User: What surface does this nanobody cover on its target, a bacterial methylated-DNA-[protein]-cysteine S-methyltransferase DNA binding domain-containing protein?

Target: MLKAGTANANYQRIWATVKAIPRGKVASYGQIADLAGLPGKARLVGRALGFAPKDLAVPWQRVINSQGKISFPPGSEYFEKQKGLLQSEEVVVLNGRIKLKQFQWQPDLTELLFTLQY

Starting nanobody: EVQLVESGGGLVQPGRSLTLSCAASGFTVSNQYVGWYRQAPGKQRELVALIDSEKIKYADSVKGRFTISRDNAKNSIYLQMNSLRPEDTALYYCAKIDFLRRRGGAYIYIYWGQGTQVTVSS

Structure prediction before any mutation:
Amino acid sequence: MLKAGTANANYQRIWATVKAIPRGKVASYGQIADLAGLPGKARLVGRALGFAPKDLAVPWQRVINSQGKISFPPGSEYFEKQKGLLQSEEVVVLNGRIKLKQFQWQPDLTELLFTLQY
Amino acid sequence: EVQLVESGGGLVQPGRSLTLSCAASGFTVSNQYVGWYRQAPGKQRELVALIDSEKIKYADSVKGRFTISRDNAKNSIYLQMNSLRPEDTALYYCAKIDFLRRRGGAYIYIYWGQGTQVTVSS
């Protein structure tokens, strides 16, 4: 069932972590990697988002780089899609940048522990 | 070195009770994030009970049936399991959870014991 039809355990933790980002908040690839127990694996987070099953509805738009920027080239299809989705969540996007002091997710770590599996 | 040694597992009938114990060494259990995870066959480990300083939290699946406690004098952690069900069958792990804070987030590191088997079966 879930084990047979899903990516490896690392991808499952990454997807669960990204799903935990509240509407209207953002997190960096490195932050997601750290919370998923995969420090230093920010690039793996990006790959995992590309393989996310559609039925999980993983909110990929809430993941940005550590400088608070959308990682896609400005004007590209995915840049505009991510920007539009973030704006629909009332996240301010100016020149592809998001103010992390205002919008960065600061999770309740103990509650997150009950969401993650190891 | 951090070590966690679980004991008290066994085979029990549904509806019965069992107490798990965890002897900790290499750290004091007071003021630490400690808890119990379980792993059913073919599944990943899930947190069932956590002590966060003096605050206690449980997974929904065990609320009202399981009670976590700690004895600072014996440097030990316990899990009282009442009204056991077949779905509680799992390898139970005592755990110490460290949150390693960094700029922009936190890294979660978990120390595990070897586990103690609980089997709930007629």

Expert: It covers a largely hydrophobic target helix bearing L109, T110, L113 and F114, the tail ending at Y118, and a patch around acidic D34. Numbering is sequential along each chain, with no antibody scheme. All structures and effects on binding are computed, not measured.

User: What do the binder replacements D52T, A59Q and I108W do?

Expert: They score about level with the start, which remains the working design. In CDR3, I108 touches target L35 and L113, and tryptophan adds L109, L112, L116 and Y118. In CDR2, Q59 keeps target F114 and T52 has no stable partner. Three binder residues elsewhere lose polar bonds, perhaps offsetting the extra packing.

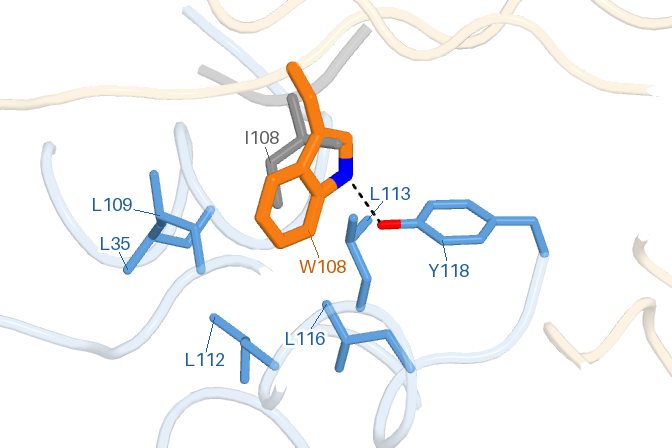
Binder I108W, old side chain gray and new orange, with target residues including L35, L113 and Y118 in blue. Dashes in these pictures mark polar contacts in a single prediction; the description keeps to bonds found in a majority of the models.

User: And G104S alone?

Expert: Predicted binding is similar, so it is not kept. This CDR3 position trades a backbone hydrogen bond to target Q104 for a bond to D34 and contact with G30. Framework R45 loses target Y118.

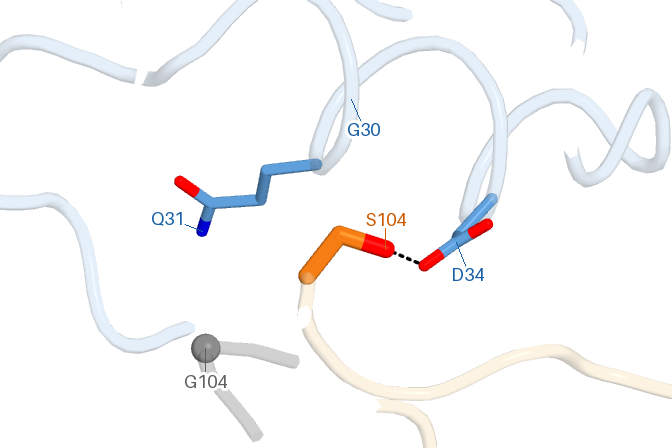
G104S near target G30, Q31 and D34, with the old binder overlaid on the new pose.

User: What about F99W, A106H and Y107W in CDR3?

Expert: The calculation disfavors them. H106 gains a backbone bond to target D34, but W107 loses target G37, and W99 exchanges target T110 and L113 for L35. Reduced helix coverage may be the cost.

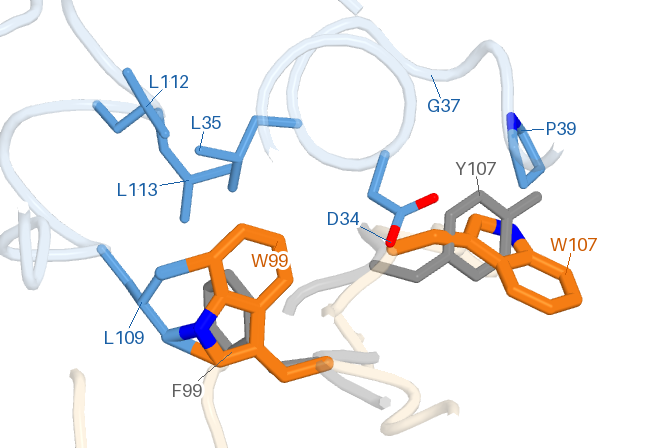
F99W and Y107W with target residues including D34, P39, L109 and L113.

User: How does Y107A fare?

Expert: It scores above the start and becomes the working design. Tyrosine lies against target D34, G37 and P39, whereas alanine reaches only D34. The contacts don't explain the gain, though a smaller residue might let CDR3 settle more easily.

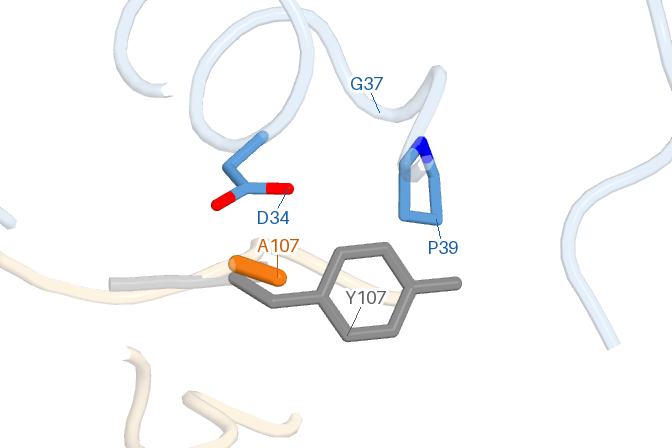
Y107A beside target D34, G37 and P39.

User: What comes of D52E, K57H and G104S?

Expert: Expected affinity holds steady, and none is retained. E52 hydrogen-bonds to target T110 and S104 to target D34. However, histidine in CDR2 gives up lysine's bond to target T110 and salt bridge with E111, so the effects may cancel.

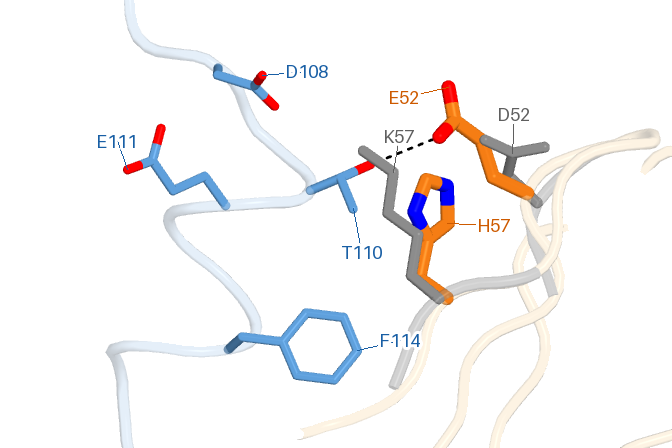
K57H and D52E near target T110, E111 and F114.

User: And D52T with Y111G?

Expert: This trial roughly ties with the working design, which stays. Neither position steadily contacts the target before or after, though binder Y37 loses target Y118 and binder K57 its bond to target T110.

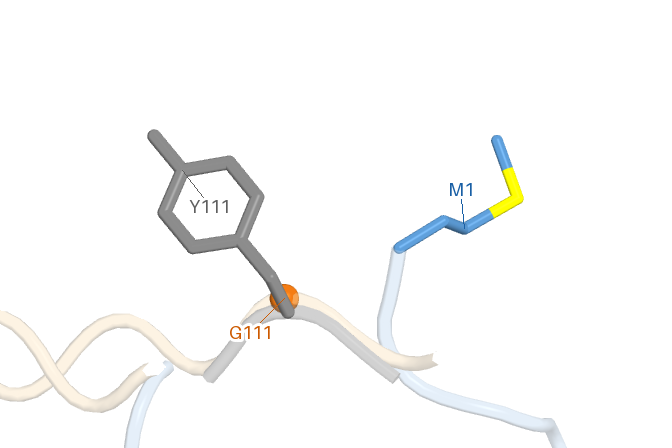
Y111G with target M1.

User: What about G104S with A106T?

Expert: The pair is expected to enhance affinity and is carried forward. Both positions previously only graze the target. Now S104 meets target G30 and hydrogen-bonds to D34, while T106 rests on target L109. Binder G105 adds a backbone bond to D34. A hydroxyl suits the carboxylate and threonine's methyl suits leucine, but G104S alone was neutral earlier, so serine may need this context.

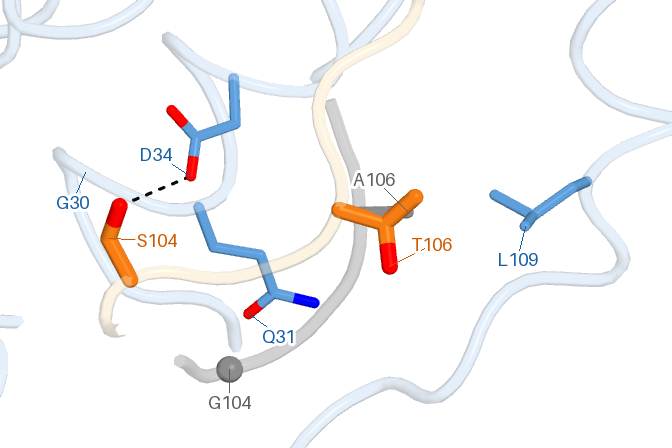
G104S and A106T near target G30, D34 and L109, with the old binder overlaid on the new pose.

User: How do L50N and Y58N in CDR2 compare?

Expert: They give a poorer predicted binder. L50 contacts target T110 and F114, but asparagine keeps only F114, and position 58 stays peripheral. A polar amide probably suits this helix face less well, though neither replacement is isolated.

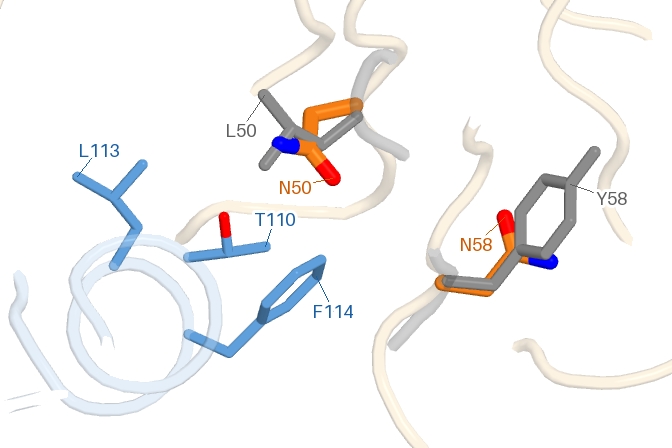
L50N and Y58N near target T110, L113 and F114.

User: And K57L, I97L and R102N?

Expert: They score far below the working design. L57 cannot form lysine's hydrogen bond to target T110. In CDR3, N102 replaces the salt bridge to target D34 with a hydrogen bond and loses P39, while L97 keeps target L113. Disturbing both patches together may explain the drop.

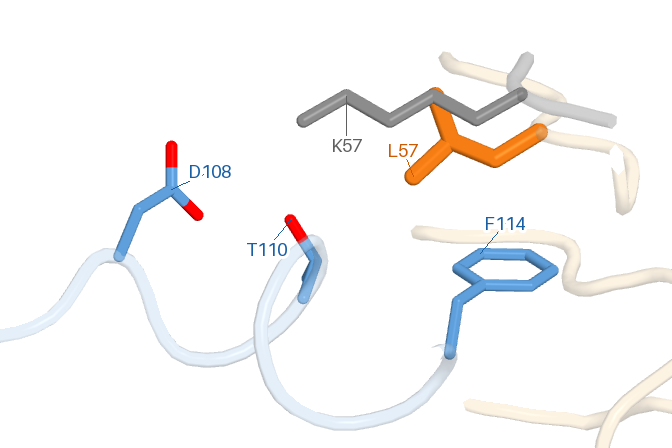
K57L near target D108, T110 and F114.

User: What happens with T28S and K57H?

Expert: The calculation has no clear preference, so the working design stands. Position 28 in CDR1 has no stable target contact. H57 loses the hydrogen bond but still lies against target T110 and F114.

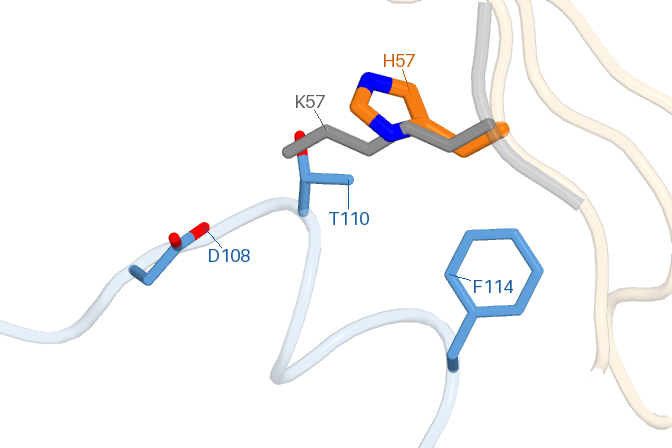
K57H near target D108, T110 and F114.

User: And I108V?

Expert: Predicted affinity is essentially unchanged, and isoleucine stays. The shorter valine loses target L113 but preserves contact with L35 and a backbone bond to D34, which may matter more here.

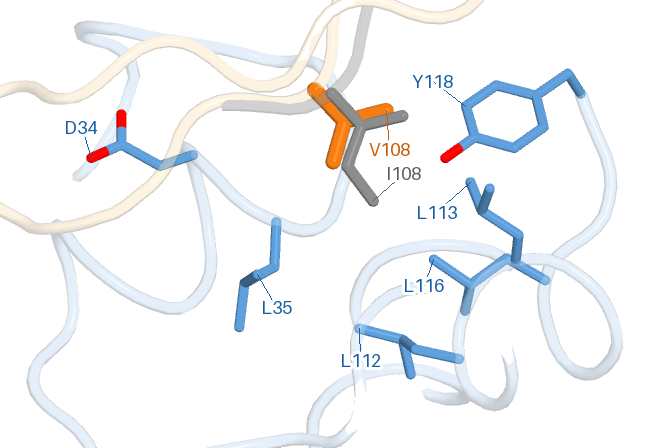
I108V with target residues including D34, L35 and L113.

User: What about S30G with K57H?

Expert: They score about the same and are set aside. Position 30 in CDR1 has no steady partner. H57 again loses the bond to target T110, while binder D52 gains one, possibly compensating.

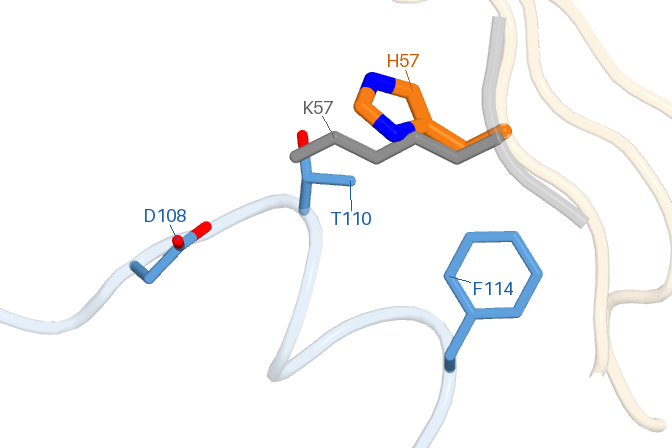
K57H beside target D108, T110 and F114.

User: How does R102T do?

Expert: By the model, it is about as likely to bind, and arginine remains. Threonine touches and hydrogen-bonds to target D34, giving up the salt bridge and P39. Binder S104 and G105 also lose their D34 bonds. The charge pair therefore seems dispensable.

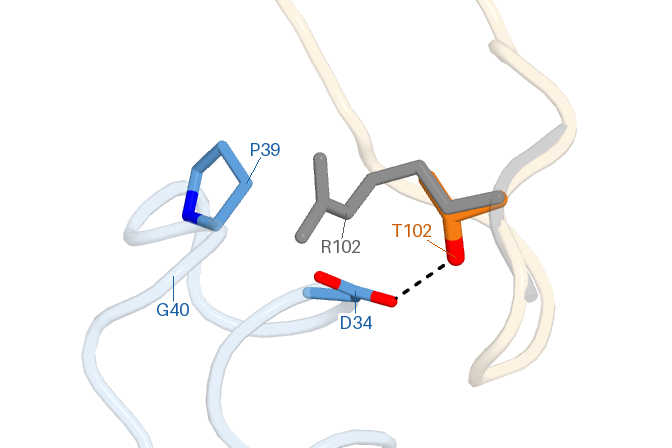
R102T near target D34, P39 and G40.

User: And L50M, F99Y and Y109F?

Expert: The trial scores level, so nothing carries forward. Methionine, still hydrophobic, adds target L113 to T110 and F114. Y99 keeps target L109 and L113, and F109 in CDR3 newly reaches target P39. Binder Y33 loses target T110.

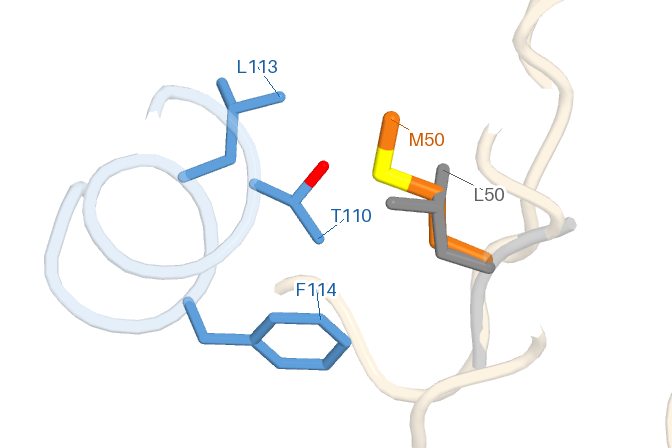
L50M against target T110, L113 and F114.

User: What does L100W do?

Expert: Expected affinity stays about the same, and leucine is retained. Neither side chain at this CDR3 position steadily touches the target, although a few contacts shift elsewhere.

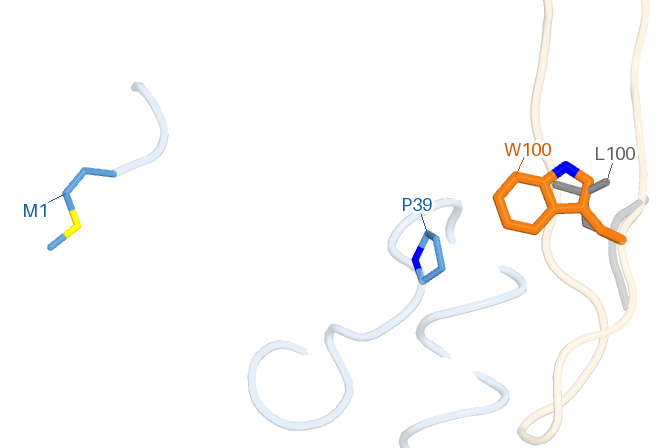
L100W with target M1 and P39.

User: What about S53G, Y58R and Y109H?

Expert: The calculation favors them, and all three join the working design. Positions 53 and 109 lack stable contacts before and after, and 58 only brushes target F114. Elsewhere, binder R45 gains a bond to the backbone of target Y118, and binder F99 reaches target T110. The effect may be indirect, through loop shape, and no single replacement can be credited.

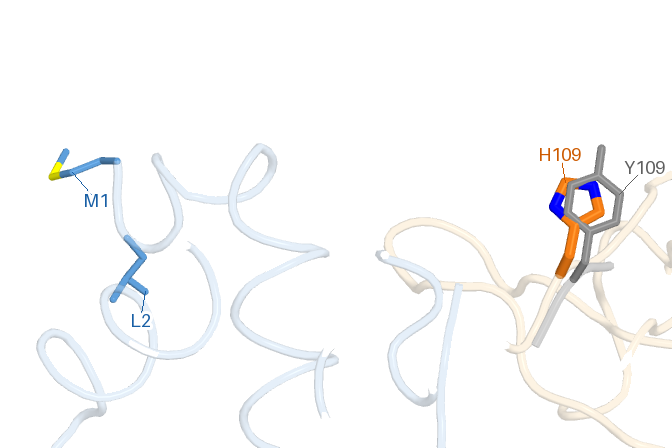
Y109H with target M1 and L2.

User: And L50N, R102W and I110M?

Expert: By the model, this variant is far less likely to bind. Beforehand, L50 covers the target helix, R102 pairs with target D34, and I110 meets target Y118. Afterwards the nanobody cannot be placed reliably, so there are no new contacts to interpret.

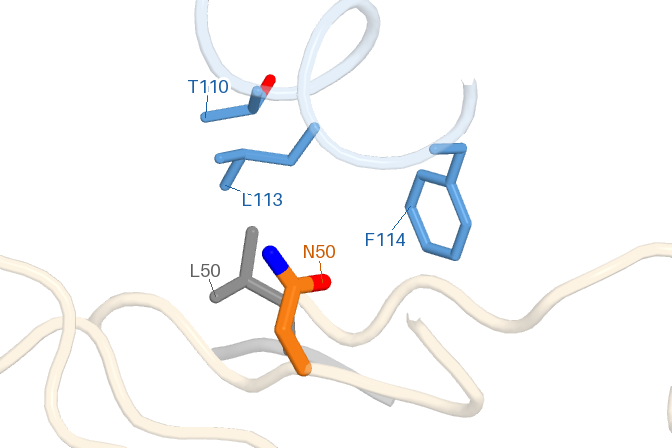
L50N with target T110, L113 and F114.

User: How about F99Y with T106S?

Expert: They are expected to reduce affinity greatly. Both still touch target L109, but Y99 loses target T110. Binder Y33 also loses T110, and binder K57 loses its bonds to target T110 and E111. An added hydroxyl and a missing methyl may unsettle the helix contacts, but F99Y was tolerated in another combination, so it cannot be singled out.

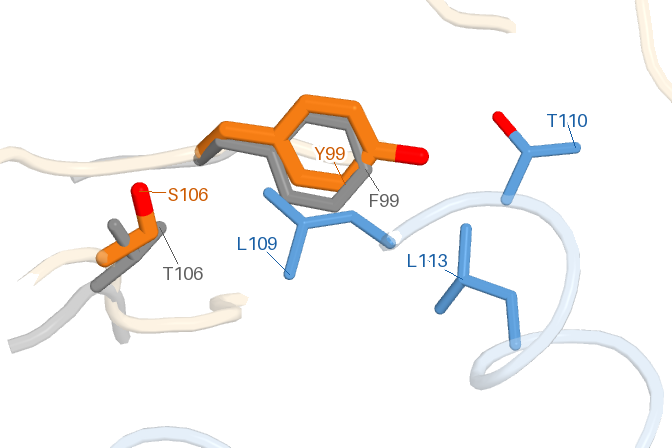
F99Y and T106S near target L109, T110 and L113.

User: Which design is best overall?

Expert: The one carrying S53G, Y58R, G104S, A106T, Y107A and Y109H, a far better predicted binder than the start.

Final nanobody: EVQLVESGGGLVQPGRSLTLSCAASGFTVSNQYVGWYRQAPGKQRELVALIDGEKIKRADSVKGRFTISRDNAKNSIYLQMNSLRPEDTALYYCAKIDFLRRRSGTAIHIYWGQGTQVTVSS

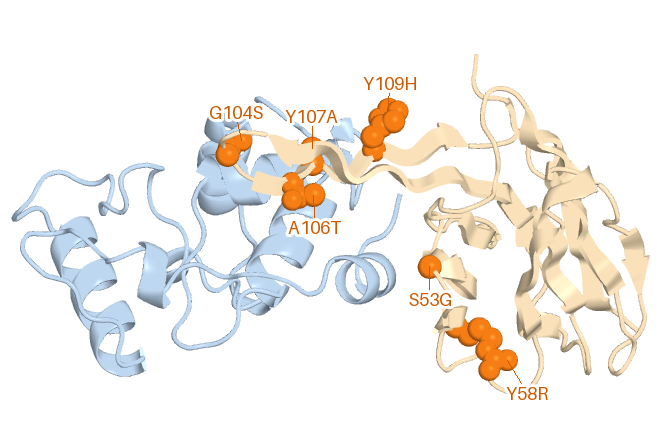
The final complex, target pale blue and binder pale orange, with side chains that differ from the start as orange spheres.

User: What does this target want from a binder?

Expert: The predictions favor hydrophobic side chains at binder L47, L50, I97 and F99 over the target helix from L109 to F114, with binder K57 bonding to target T110 and E111, though histidine is tolerated. Binder Y37, Q44, R45, I110 and W112 surround target Y118.

Near target D34, they favor a small residue at binder 107 and hydrogen bonds from binder 102, S104 and the backbone at 105 and 108, with T106 against target L109. Extra bulk at 100 or 108 shows no predicted benefit. They disfavor the combinations that put asparagine at 50, enlarge 99, 106 and 107 together, pair Y99 with S106, or strip polar bonds from target T110 and D34 by changing K57 and R102 at once.